# Substitutions in a minibinder against a STAS/SEC14 domain-containing protein

## The starting interface

The target was a STAS/SEC14 domain-containing protein from Eisenbacteria bacterium, possibly a single domain of the full protein, and the starting design was an 80-residue helical minibinder. All structures and binding outcomes described here were computed rather than measured.

Target sequence: MPVTYALVGPLLKLDLEGHYRPKDIVAQFLAGLADPSCPNRVALLLDVTRSESLETRAPHEIRRIAQFLGPYHARIGGRCAVVARTDVHFGLSKMGSVYSEAVGVRAAVFRDCKSALDWLGVQSEV

Starting design: SSEDERLIRRAIRESDRLERKYERGEISDERFSDLHFKLGPIVDAFKQIMKSSPEERERKIERFFEINRPQLRKLLDELA

The two are predicted to dock like this:
Amino acid sequence: MPVTYALVGPLLKLDLEGHYRPKDIVAQFLAGLADPSCPNRVALLLDVTRSESLETRAPHEIRRIAQFLGPYHARIGGRCAVVARTDVHFGLSKMGSVYSEAVGVRAAVFRDCKSALDWLGVQSEV
Amino acid sequence: SSEDERLIRRAIRESDRLERKYERGEISDERFSDLHFKLGPIVDAFKQIMKSSPEERERKIERFFEINRPQLRKLLDELA
Repeated sequence: MPVTYALVGPLLKLDLEGHYRPKDIVAQFLAGLADPSCPNRVALLLDVTRSESLETRAPHEIRRIAQFLGPYHARIGGRCAVVARTDVHFGLSKMGSVYSEAVGVRAAVFRDCKSALDWLGVQSEV
Repeated sequence: SSEDERLIRRAIRESDRLERKYERGEISDERFSDLHFKLGPIVDAFKQIMKSSPEERERKIERFFEINRPQLRKLLDELA
């Protein structure tokens, strides 16, 4: 599956890989929250480093993804970390972070997973 | 619950109805994209949960409605 979730302690990690629709991200997010092992409050991380779809997204598509989190802001502690390697992915993710502010979600974009986990306050697994 | 069952059945029907209205030209591209994007992923998440094993499915459904019931009610009221 091109969009998957993993739960590791307090972390809900979405891996966006290859080709997927914007709505597939949200569906996996919601499936992750519904997982019986998911705590009531998660640290949310989006890894877009292997996405082949993000670079083709229109701004309104990025807005919809970012703003969908609004109703769920309490369950993610009001924060979302994004891991992006390329300049294009980084810039598009920064655009998303502007949209998420409008719905009470502070998003931050990082070039590596460790920095994102540090910002979320999640200890790295060995 | 019977309320949750009615809620999701209505959500599925409204998602399908929205697609038909769009195909017939009864709503704009922008309105269809906005409404479909809000409701569609919730319906898709429910359908994914229904593919779970019988042992896991009941708990996932319970959590699904705990998480999504307020948003489903809001969206369906807006579509009414």

The binder met the target through its second and third helices. Helix 2 lay along the target helix running from P22 to A34, with binder F37, P41, I42 and A45 covering a stretch that included target P22, K23, V26 and L30. Binder D34 and D44 formed salt bridges with target R64 and K23, respectively, and binder Q48 hydrogen-bonded to target Q28.

On helix 3, binder R63 hydrogen-bonded to the backbone of target L33, D35 and C38. Binder I67 rested against target L33, Y72 and R75, and binder N68 hydrogen-bonded to target Y72. Each variant was made from the running best, initially this design, and compared with it.

## The middle of helix 2

Once D44V was made, the binder was predicted to grip the target more loosely than the running best did. The aspartate had formed a salt bridge with target K23, whereas the valine lay against target A27, and binder Q71 also lost contact with target P71. A small nonpolar contact apparently did not make up for the charge pair, and the substitution was dropped.

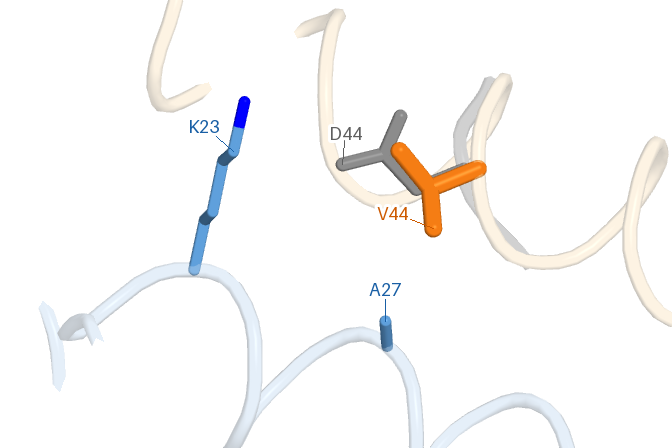
D44V is shown with target K23 and A27, with the old side chain in gray, the new one in orange and target residues in blue. These views use one predicted model apiece and draw its polar contacts as dashes; the text follows the consensus of the predictions, so the two can differ.

After K38E, the modelled binder held on to the target less tightly than the running best. The lysine had only grazed target F68, and the glutamate made no lasting contact with the target. A shorter side chain ending in a negative charge was probably a poor neighbor for this aromatic surface. The substitution was not retained.

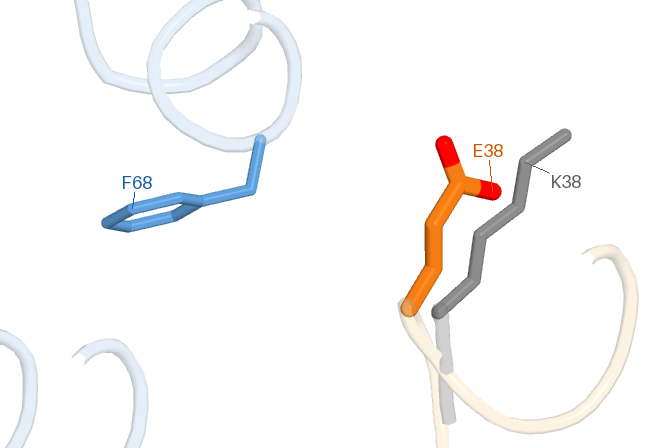
K38E is shown with target F68.

K38M rendered the binder far stickier toward the target in the prediction. Where the lysine had skimmed target F68, the methionine packed against target V26, F68 and Y72. Methionine has a long, flexible side chain like lysine but carries no charge, which likely let it settle into this hydrophobic patch.

Elsewhere, binder P41 gained contact with target A27 and binder I67 with target A34. The salt bridge from binder D44 to target K23 and the contact from binder K60 to target P36 were lost, so that bridge was evidently not required for a favorable prediction. The K38M variant became the running best.

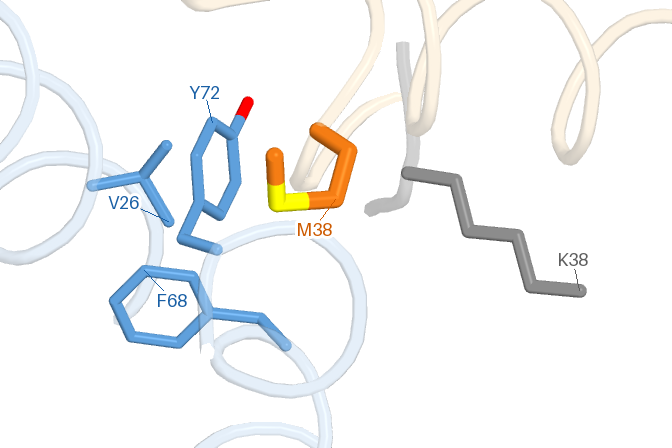
K38M is shown with target V26, F68 and Y72.

Variant F37T showed essentially no change in predicted affinity. The phenylalanine had spread across target P22, K23, V26, R64, I65 and F68, while the threonine reached only P22 and K23. Binder D34 also lost its salt bridge with target R64. In exchange, binder M38, Q71 and K74 gained contacts with target R64, F68 and P71, respectively, which may have offset the loss of the ring. The running best kept F37.

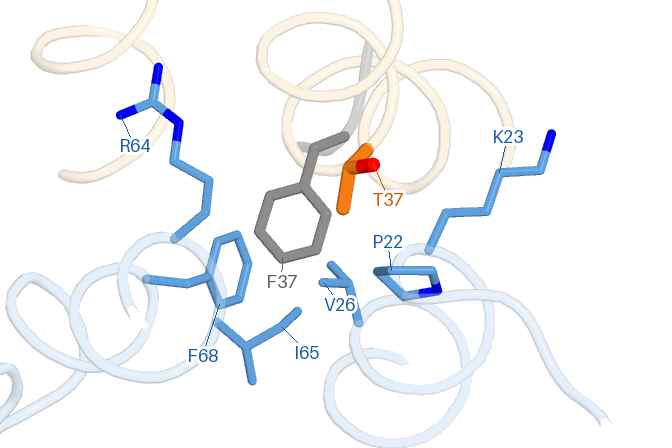
F37T is shown with target P22, K23, V26, R64, I65 and F68.

The binder with P41G was expected to bind far more avidly than the running best. The proline had pressed against target K23, V26 and A27, and the glycine only brushed them. Around it, binder H36 came to rest on target K23, binder I42 packed against target L30, and binder D44 regained its salt bridge with target K23. Binder R63 no longer sat close to the like-charged target R75, although binder I67 lost contact with target A34.

Proline within a helix interrupts backbone hydrogen bonding, and glycine takes up the least room of any residue. The change may therefore have relieved a distortion, let the binder and target helices fit more closely, or both. P41G was carried forward with K38M.

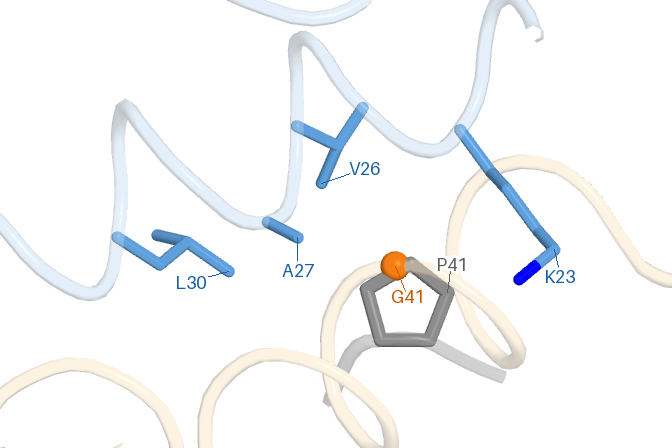
P41G is shown with target K23, V26, A27 and L30.

## Helix 3 beside the target's P36 loop

With R59I in place, the binder was predicted to grip about as tightly as the running best. Arginine and isoleucine both lay against target P36, and binder R63 added a hydrogen bond to the backbone of target A34. The proline ring seemed equally well served by the carbon stem of arginine and by a branched nonpolar side chain. R59 was kept.

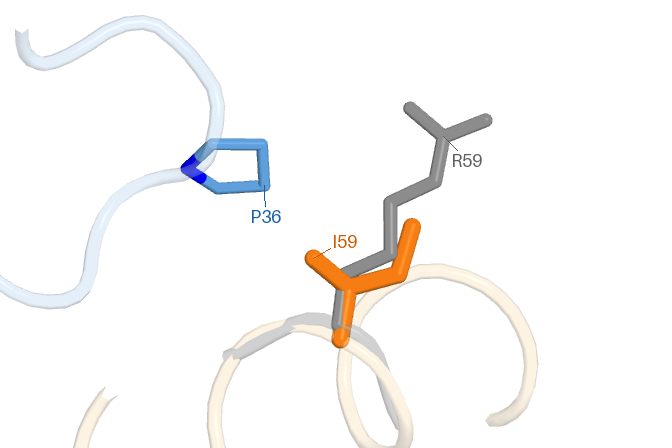
R59I is shown with target P36.

## Helix 2 opposite target P22 and K23

After F37T was introduced again, now alongside G41, the modelled binder held the target more tightly than the running best. The phenylalanine had contacted target P22, K23, V26, R64 and F68, whereas the threonine touched only P22 and R64. Binder M38 lost contact with target V26. However, new salt bridges joined binder E19 to target R21 and binder E30 to target R63, and binder R63 hydrogen-bonded to the backbone of target A34.

The same substitution had made no difference while the binder carried P41, so its value depended on the neighboring sequence. With glycine one helical turn away, the smaller side chain may have allowed the binder to settle where those outlying charge pairs could form. F37T joined K38M and P41G in the running best.

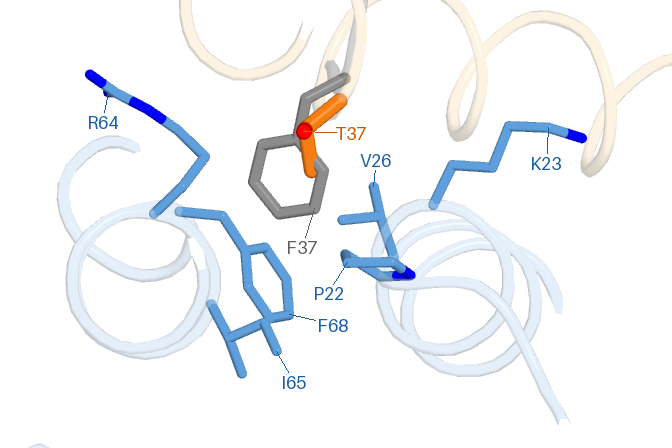
F37T is shown with target P22, K23, V26, R64, I65 and F68.

G40Q made the binder less sticky toward the target in the prediction. The glycine had scarcely met target K23, and the glutamine packed against it. At the same time, binder H36 lost contact with target K23, binder T37 lost contact with target R64, and the salt bridge from binder E19 to target R21 disappeared. The added bulk probably disturbed the fit of its neighbors, and G40 was kept.

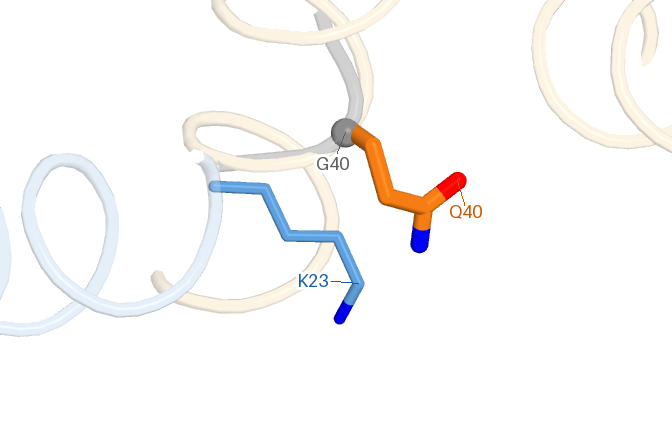
G40Q is shown with target K23.

## The start of helix 2 and the target's H60 helix

Variant S33D left the computed affinity about where it was. The serine had made only glancing contact with target H60, E61 and R64, while the aspartate lay against all of them and hydrogen-bonded to H60. Binder T37 gained contact with target K23, and binder A45 lost contact with target L30. The hydrogen bond may have been offset by the cost of placing a carboxylate near target E61. The substitution was not adopted.

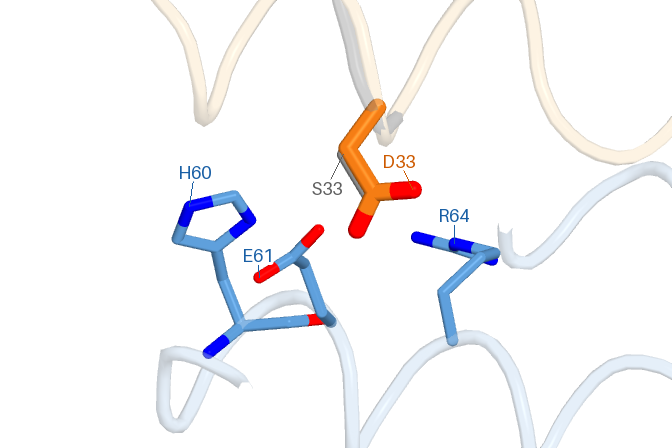
S33D is shown with target H60, E61 and R64.

The binder with E30Q was expected to bind about as avidly as the running best. The glutamine preserved the glutamate's contact with target H60 but, being neutral, gave up the salt bridge with target R63. That bridge appeared to contribute little by itself, as is common for charge pairs exposed to water. E30 remained.

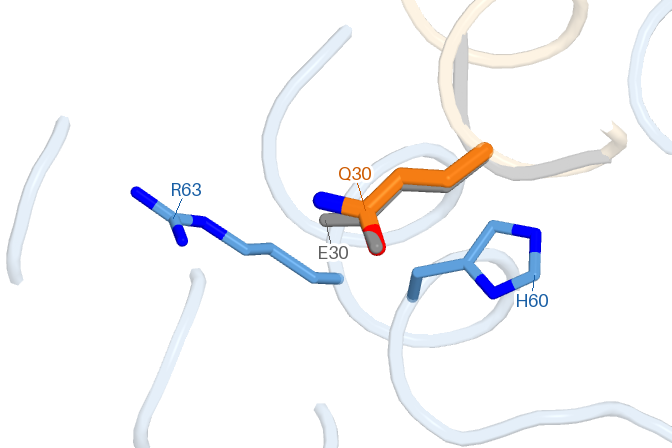
E30Q is shown with target H60 and R63.

Once D29T was made, the predicted grip was again similar to that of the running best. Neither aspartate nor threonine did more than graze target H60. The neighboring salt bridge from binder E30 to target R63 was lost, further suggesting that it was dispensable. D29 was kept.

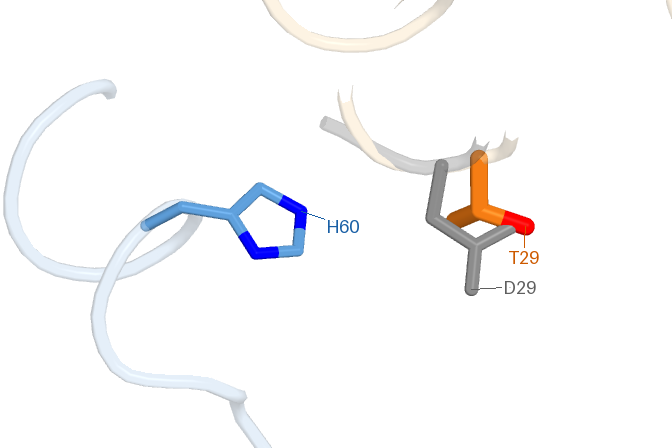
D29T is shown with target H60.

## Helix 2 opposite target V26 and A27

After G41Q, the binder was predicted to hold the target far more loosely than the running best. The glycine had sat in light contact with target K23, V26, A27 and L30. The glutamine variant could not be placed on the target with confidence, so no new contacts could be assigned.

Glutamine suits a helix better than glycine does, which argued against helix stability as the explanation. More likely, the site had too little room for a long polar side chain, consistent with glycine also having outperformed proline there. G41 was retained.

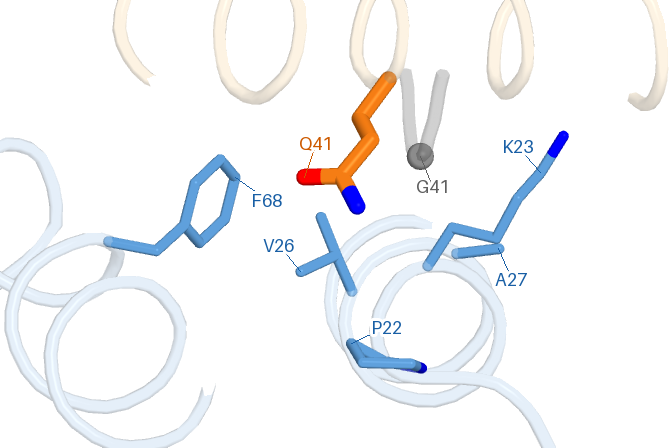
G41Q is shown with target P22, K23, V26, A27 and F68.

## Helix 3 from target L33 to Y72

I67L left the modelled binder no more or less sticky toward the target. The isoleucine had contacted target L33, Y72 and R75, while the leucine contacted L30, L33 and Y72. Binder A45 lost contact with target L30, and binder R63 moved near the like-charged target R75. Either isomer seemed able to cover this largely hydrophobic surface, and I67 was kept.

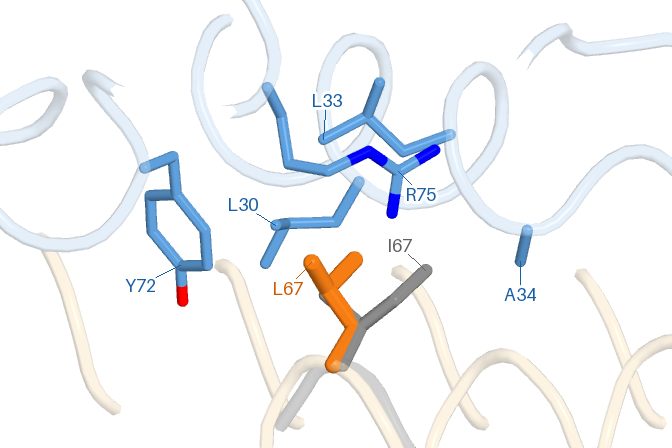
I67L is shown with target L30, L33, A34, Y72 and R75.

Variant R63A produced no appreciable change in predicted affinity. The binder's arginine had hydrogen-bonded to the backbone of target L33, A34, D35 and C38, and the alanine retained only the packing against A34. The contacts did not explain why losing this network cost so little. The running best kept R63.

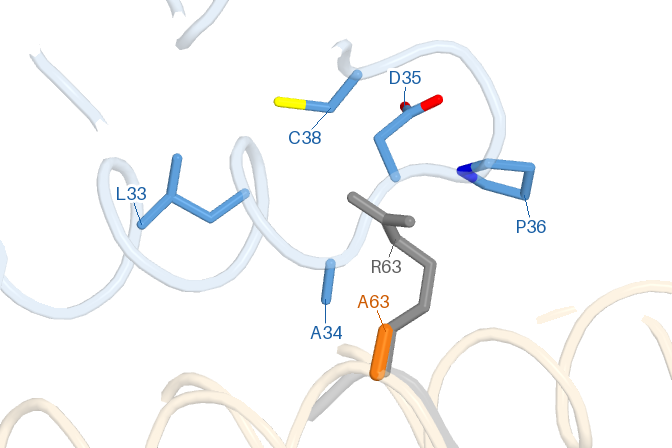
R63A is shown with target L33, A34, D35, P36 and C38.

The binder with Q71L was expected to bind roughly as avidly as the running best. The glutamine had rested on target P71, and the leucine extended that contact to target Y72. The extra nonpolar surface may have remained too exposed to help, and the substitution was not adopted.

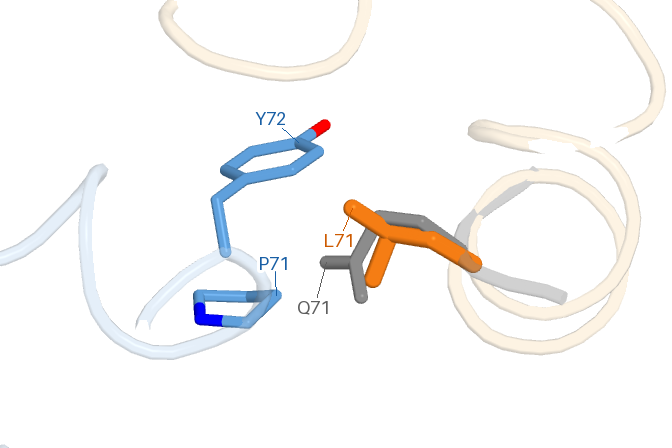
Q71L is shown with target P71 and Y72.

## Helix 2 beside target R64

With D34W in place, the predicted grip was about as tight as that of the running best. The aspartate's salt bridge with target R64 gave way to tryptophan packing against target R64, Q67 and F68. Binder E30 took over the pairing with target R64 but left target H60. Binder Y22 gained contact with target R21, while binder M38 lost contact with target Y72. These gains and losses apparently balanced, and D34 was kept.

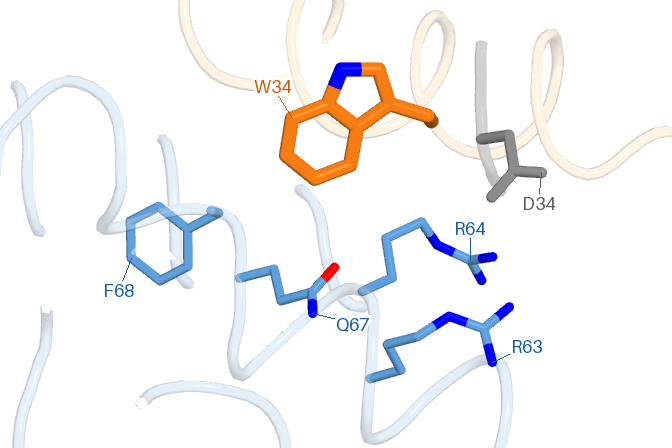
D34W is shown with target R63, R64, Q67 and F68.

## The resulting design and the target's preferences

The best design overall carried F37T, K38M and P41G. It was predicted to bind far better than the starting design, and its interface was modelled with confidence.

Final design: SSEDERLIRRAIRESDRLERKYERGEISDERFSDLHTMLGGIVDAFKQIMKSSPEERERKIERFFEINRPQLRKLLDELA

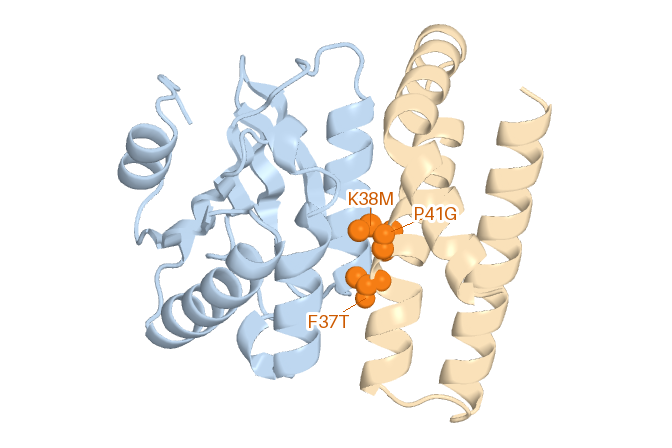
The final complex is shown with the target in pale blue, the binder in pale orange and the side chains that differ from the start as orange spheres.

The predictions favored a close fit in the middle of binder helix 2. Position 38 did best with flexible, nonpolar methionine against target F68 and Y72, rather than lysine or glutamate. Position 41 did best with glycine opposite target V26 and A27, and position 40 also favored glycine beside target K23. With G41 present, position 37 favored the smaller threonine over phenylalanine, and position 44 had favored aspartate over valine in the starting design.

Binder I42, A45 and N68 also contacted target L30 in the final model, but their preferences were untested. Position 67 accepted either isoleucine or leucine against target L33 and Y72. Binder positions 29, 30, 33, 34, 59, 63 and 71 each tolerated the substitution tried, and neither added contacts nor lost polar bonds there noticeably shifted the prediction. The changes to avoid, according to the predictions, were a charge at position 38, proline at 41, the bulk of glutamine at 40 or especially 41, and valine in place of the acid at 44.